Point mutations in a minibinder designed against bacterial UDP-2,3-diacylglucosamine diphosphatase

The starting design is a 74-residue minibinder that lays its first and third helices against a largely helical, hydrophobic stretch of a bacterial UDP-2,3-diacylglucosamine diphosphatase.

Target sequence: MLPVNSKKTYFISDIHLGLPNRKKSLERELKLVKFLDEIKNDAETIYFVGDIFDFWWEYKSVVPRGFVRFLGKIAQLTDAGIKIIFFTGNHDVWMKDYLAEELGVTILTKELKTEIYKKKFYIAHGDGLGPGDNSYKFLKKIFTNKFLQWCFTRLHPNFAFWLARKWSYNRRKKETHYDFKGTDKELLVLHSEDLLKNDYFDYLIYGHRHFPLIIDIGKSSKHINLGDWLVNYTYGIFDGKDFVLETYKNDAPETFITDLSVVKKIKFF

Starting design: QSLSARLVQAALQAAFAFFFLSGDDDEAIEELKKLLDRILKELRELGDKRAVKFLEEFRKVFMELYELMKRELQ

Computed backbone of the complex, before any changes:
Amino acid sequence: MLPVNSKKTYFISDIHLGLPNRKKSLERELKLVKFLDEIKNDAETIYFVGDIFDFWWEYKSVVPRGFVRFLGKIAQLTDAGIKIIFFTGNHDVWMKDYLAEELGVTILTKELKTEIYKKKFYIAHGDGLGPGDNSYKFLKKIFTNKFLQWCFTRLHPNFAFWLARKWSYNRRKKETHYDFKGTDKELLVLHSEDLLKNDYFDYLIYGHRHFPLIIDIGKSSKHINLGDWLVNYTYGIFDGKDFVLETYKNDAPETFITDLSVVKKIKFF
Amino acid sequence: QSLSARLVQAALQAAFAFFFLSGDDDEAIEELKKLLDRILKELRELGDKRAVKFLEEFRKVFMELYELMKRELQ
């Protein structure tokens, strides 16, 4: 049994297990499992802030293959008393009950406003938030339509997953960059500013954008993007007093944006 | 598997393939509409009222969403 005196909260997002192919996804899965082993002794809570899988669809009696090491590690951690929360993202919005029932995780489909050791947190994946982005907000309504979900479930699973992979590839090709503009505000930063007009949060934490970012916002708040586990391998740590972003064993370049005046384009596969 | 079931399956496969692979192609949506009409005609000739009702509702929902998607992308 793991020690019970752990005090840290960890935040990870945008892992997209399944990408870019089975072999390389397994390499990333094993890297993630190693990371989870390294933090298990001091982790009290772990938030997975959306897009854990590049595509997730479960059936009444069947779930997707290809993730057994990650799923097994999560079950081991929850069995040991570590609290684990999965937010759905835009690629795995179709999580139902399998992960909660079999892994012991909590699944959240919307933002969370919570307090951790007297600090106020706003946590969301970030898809469809902020002003604008109306085509995605509309697409999300399609993705959550129950009749269409039922119809999609009627497709043979191999064909359905083939469609999902083609869609993911085509979408990445069309939207090769979400540019972080130095003079223009990110949609999520604008969302954070809007939230701070009516509520106070010490930390506003997002995924979705894949750009690791930690900036001061408002009077005494921080806006954070967790980056991803495709190219950045970044994660957040809250130790009860301070929130920091860290990089896990990354051989590649980009780390953190701390100044909105600097913009870099990132290609995702 | 009955002929009606195979026809409904084909309709769903074509519609989702169009949506995920060709969603903004005006020629592709017109070909999809023609295919769905043809399948509905065959289901009516088979006398399968449940399959006809289902596919008519699917077509309605699918086309409403396609039209809304086109407006939002303009």

Helix 1 of the binder meets target residues including F152, L155, L163 and W167, while helix 3 runs from the target's F147, W150 and C151 toward its F138. All structures and outcomes here are computational predictions, not laboratory measurements. Each variant is made from, and compared with, the best design so far, called the baseline.

E57->R changes a helix 3 glutamate that rests against target F147. The predicted outcome for engagement of the target is a large improvement, and the variant becomes the baseline. R57 keeps the F147 contact, and binder F20 gains one with target F143. Arginine may suit the aromatic ring better than a carboxylate does, since its flat, positive end can lie against a ring face.

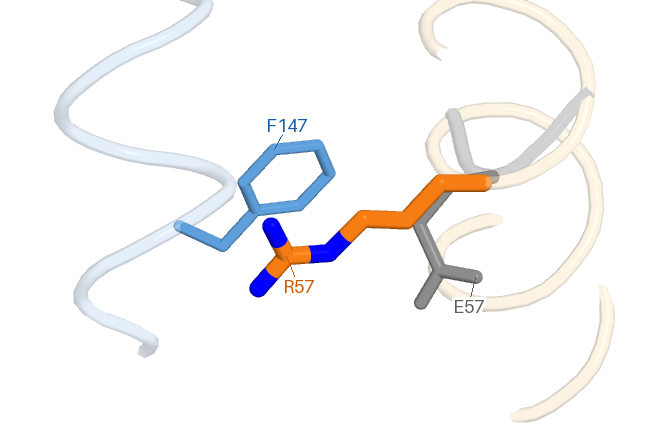
E57->R beside target F147, with the old side chain in gray, the new one in orange and the target in blue. These views use one predicted model apiece and draw its polar contacts as dashes; the text goes by what most predictions agree on, which may be fewer bonds.

F16->R replaces a helix 1 phenylalanine that sits against target C151, F152 and L155. In predicted binding, the advantage goes to the baseline by a wide margin. The variant cannot be placed reliably on the target, so its contacts are unknown. Burying a charge among these nonpolar side chains is probably costly.

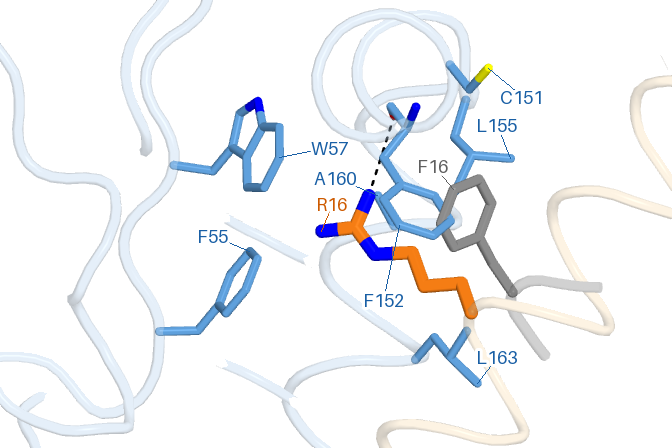
F16->R, shown with target residues including C151, F152 and L155.

F58->I alters a helix 3 residue that contacts target F147, L148 and C151. Carrying it, the binder is predicted to bind far worse than the baseline. I58 reaches only F147; binder F19 also loses target L139 and F143, and binder L65 loses target N145. The shorter, branched side chain seems unable to fill the ring's space, which may shift how the binder sits.

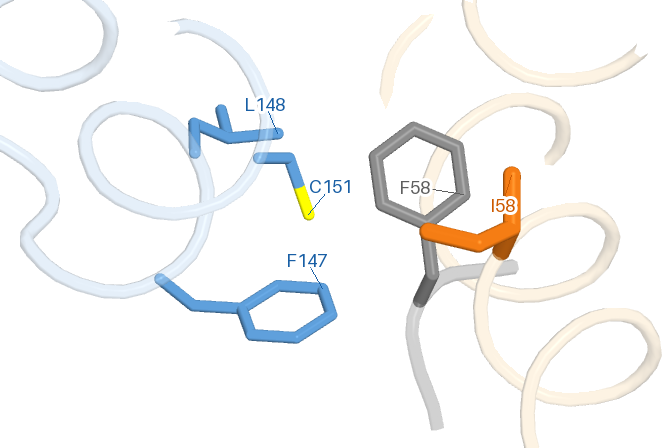
F58->I with target F147, L148 and C151.

Q9->F exchanges a helix 1 glutamine that hydrogen bonds to the backbone of target R154. The computed result reads as a probable large loss in affinity. F9 only grazes R154. Binder L12 gains target C151, but binder F19, F20 and M69 lose target L139, F143 and F138, respectively. Phenylalanine cannot supply the hydrogen bond, which may help hold helix 1 in position.

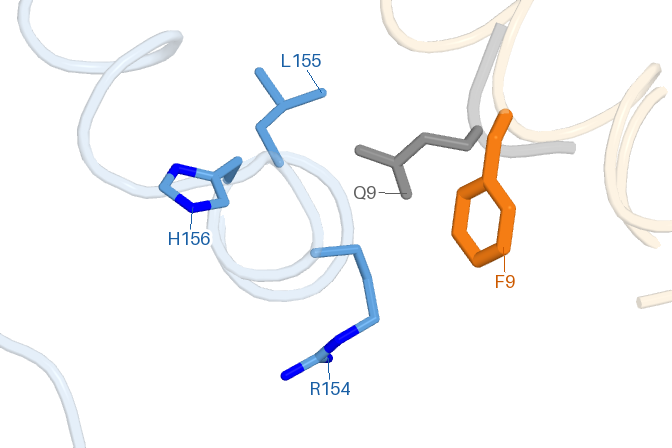
Q9->F with target R154, L155 and H156.

F16->V returns to the binder ring that lies against target C151, F152 and L155. The mutation is estimated to diminish binding greatly. No dependable bound arrangement emerges. Since both arginine and the nonpolar valine fare badly, the site probably needs bulk as well as hydrophobicity.

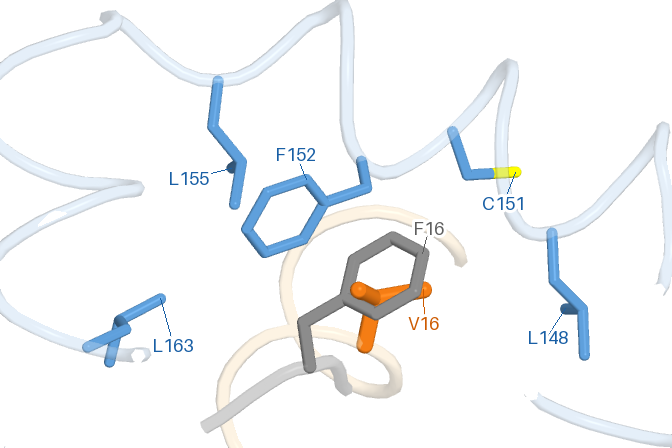
F16->V among target L148, C151, F152, L155 and L163.

Q13->L changes a helix 1 glutamine in contact with target F159. The predicted outcome for engagement is a large loss. L13 still touches F159, binder Q9 and L12 gain target L155, and binder L65 loses target N145. These modest changes do not explain the size of the effect.

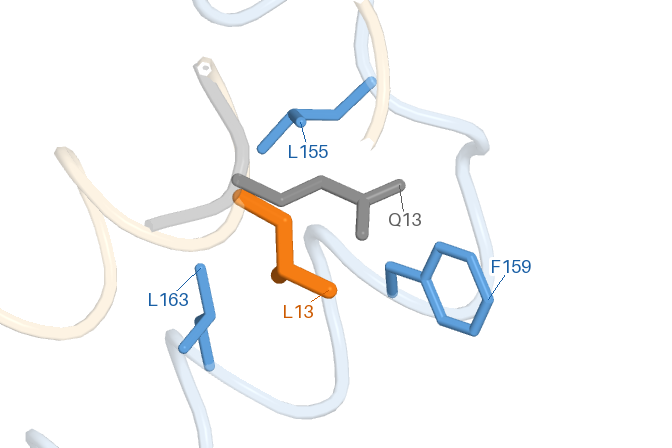
Q13->L with target L155, F159 and L163.

L68->E replaces a helix 3 leucine that leans on target F138. Against the baseline, the predicted advantage goes to the variant, which is carried forward. E68 lightly brushes target K141, and binder F20 gains target A164. A negative charge near the lysine may be worth more than the leucine's nonpolar contact.

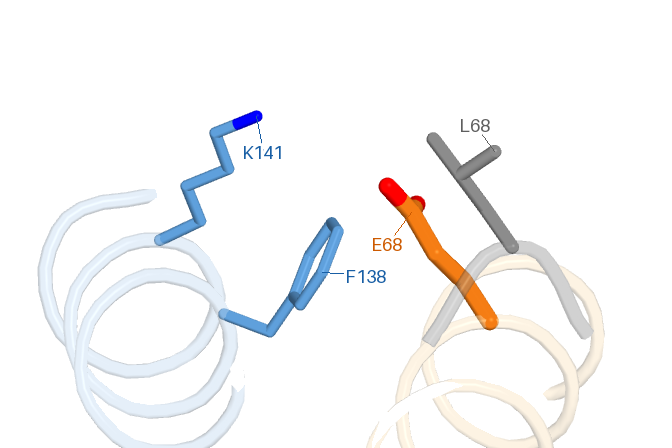
L68->E with target F138 and K141.

F58->Q puts an amide in place of the binder ring that meets target F147, L148 and C151. With this mutation, the binder is expected to bind far worse than the baseline. Its position on the target is too uncertain to assign contacts. Taken with the isoleucine result, this suggests a need for a large, nonpolar side chain.

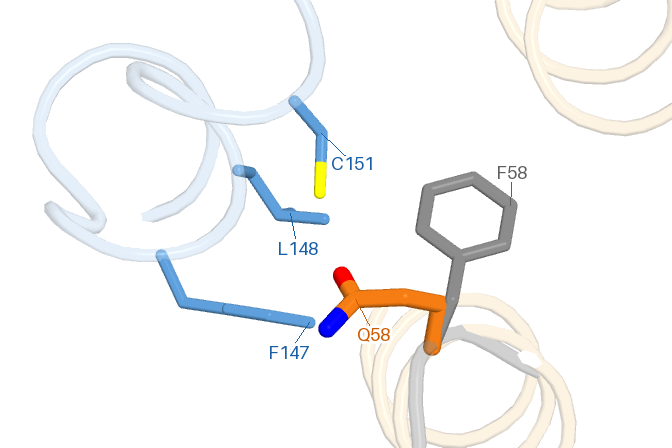
F58->Q, with the variant laid onto the earlier design's pose, beside target F147, L148 and C151.

V61->T alters a helix 3 valine that touches target F147 and L148. The prediction indicates probably no real difference in affinity, and the baseline stays. T61 keeps both contacts, presumably because threonine has nearly the shape of valine and its hydroxyl can be accommodated.

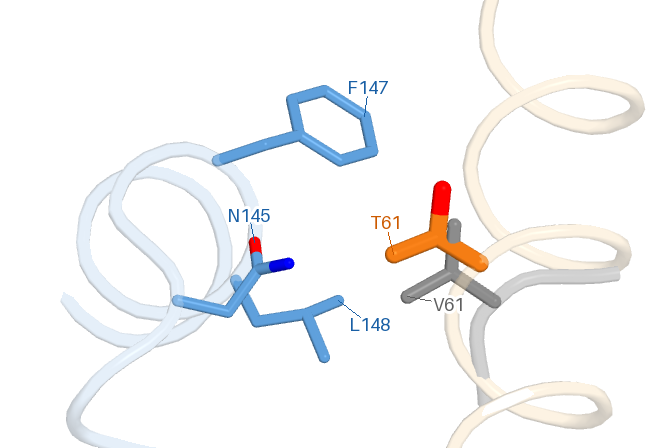
V61->T with target N145, F147 and L148.

F54->W enlarges a helix 3 ring that lies against target F147, W150 and C151. The mutation is estimated to diminish binding. W54 has the same partners, so no lost contact accounts for the result; the larger ring may simply fit less comfortably.

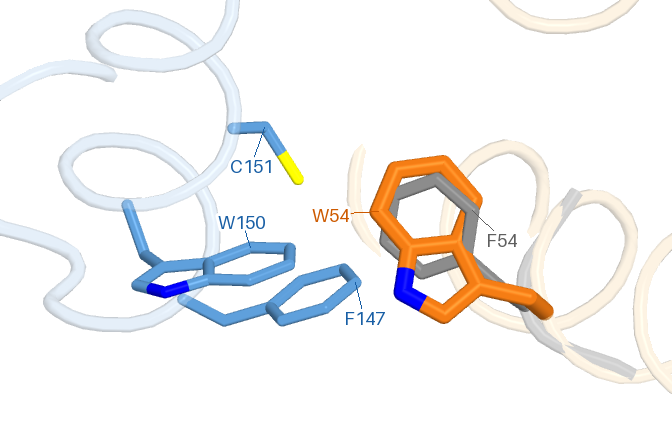
F54->W with target F147, W150 and C151.

L65->T shortens a helix 3 side chain that contacts target I142 and N145. The modelled outcome for engagement is essentially no change, and leucine is retained. T65 keeps I142 and trades N145 for target K141. This partly polar neighborhood appears to accept either side chain.

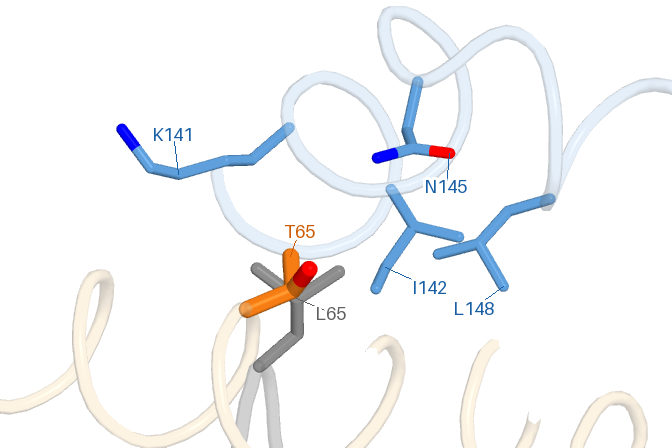
L65->T with target K141, I142, N145 and L148.

F54->Y adds a hydroxyl to the binder ring beside target F147, W150 and C151. In computed binding, the advantage lies with the baseline. Y54 preserves these contacts, again leaving the cause unclear. Tyrosine and tryptophan both add bulk and a polar group, and either feature could be unwelcome in this nonpolar site.

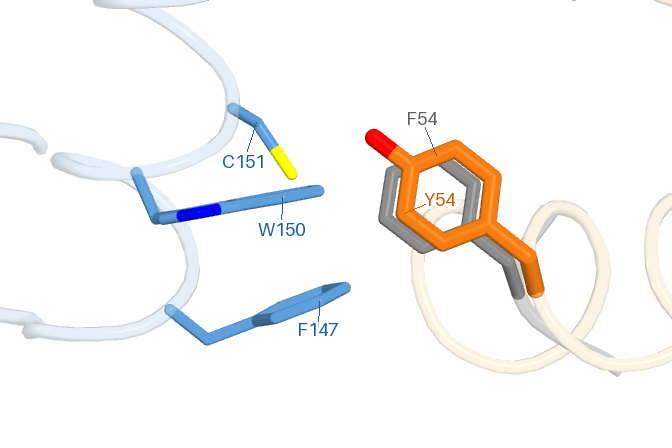
F54->Y with target F147, W150 and C151.

F19->A removes a helix 1 ring that contacts target L139, I142 and F143. Carrying it, the binder is predicted to bind better than the baseline and takes its place. A19 touches target F138, binder F16 gains target I142, and binder F62 gains both F138 and I142, while binder L65 loses I142. The smaller residue may let other binder rings settle closer to the target.

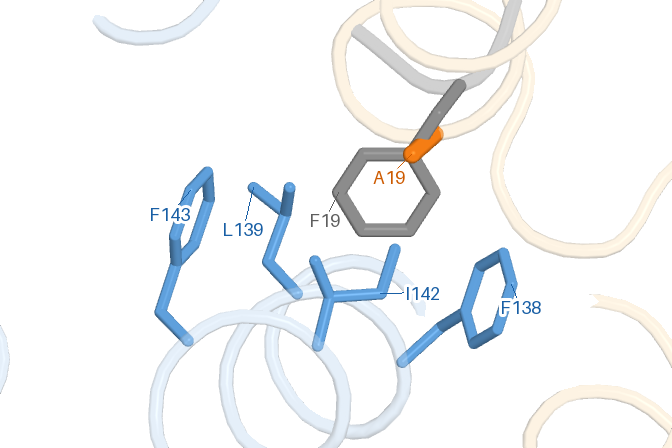
F19->A with target F138, L139, I142 and F143.

A17->E lengthens a helix 1 residue that only just reaches target L163. The computed result suggests no real difference in affinity, so alanine stays. E17 lies against target F159 and L163, and binder F16 gains target F143. The added contact may be offset by the cost of placing a charge beside nonpolar residues.

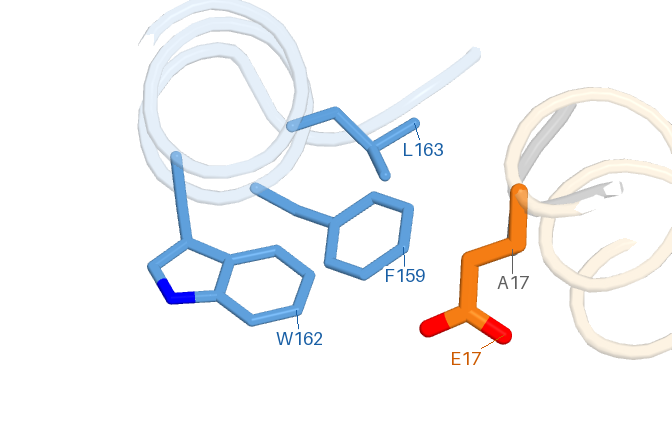
A17->E with target F159, W162 and L163.

E72->Q neutralizes a helix 3 glutamate that forms a salt bridge with target K141. The mutation is estimated to leave binding about the same and is not kept. Q72 hydrogen bonds to K141 instead, which may be enough with binder E68 supplying a negative charge nearby.

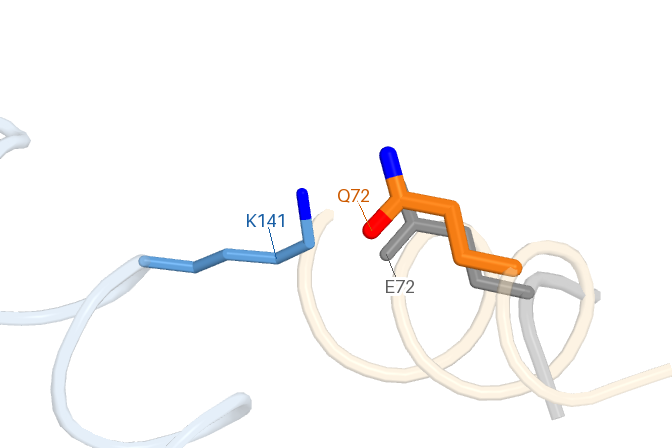
E72->Q beside target K141.

The best design of the series carries E57->R, L68->E and F19->A. It is predicted to bind far better than the start, and its interface is modelled with confidence.

Final design: QSLSARLVQAALQAAFAFAFLSGDDDEAIEELKKLLDRILKELRELGDKRAVKFLERFRKVFMELYEEMKRELQ

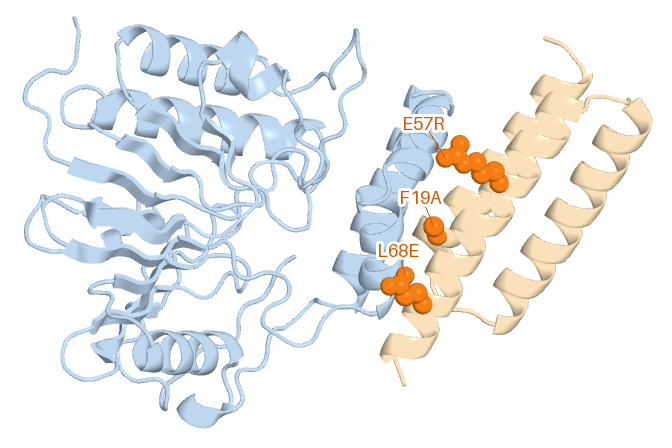
The whole final complex, with the target in pale blue, the binder in pale orange and the side chains that differ from the start as orange spheres.

For this target, the predictions favor a binder with a core of phenylalanines. Binder F16 meets target I142, C151, F152 and L155, while binder F54 and F58 cover the patch around target F147 and C151. Smaller or polar replacements at 16 and 58 bring large predicted losses, and tryptophan or tyrosine at 54 brings a more moderate one. Binder F20 also makes broad contact, including target F143, F152 and W167, although no variant tests it. On helix 1, Q9 with its hydrogen bond to the target backbone and Q13 beside target F159 are best kept, as the hydrophobic replacement tried at each is strongly disfavored.

Around that core, the predictions favor arginine at binder position 57 against target F147, alanine at 19, where it appears to leave room for neighboring rings, and glutamate at 68, which forms a salt bridge with target K141 in the final model. Threonine at 61 or 65, glutamate at 17 and glutamine at 72 are tolerated without predicted benefit. What they counsel against is shrinking or charging the core rings at 16 and 58, enlarging the one at 54, and assuming that a hydrophobic target surface always rewards more hydrophobic bulk.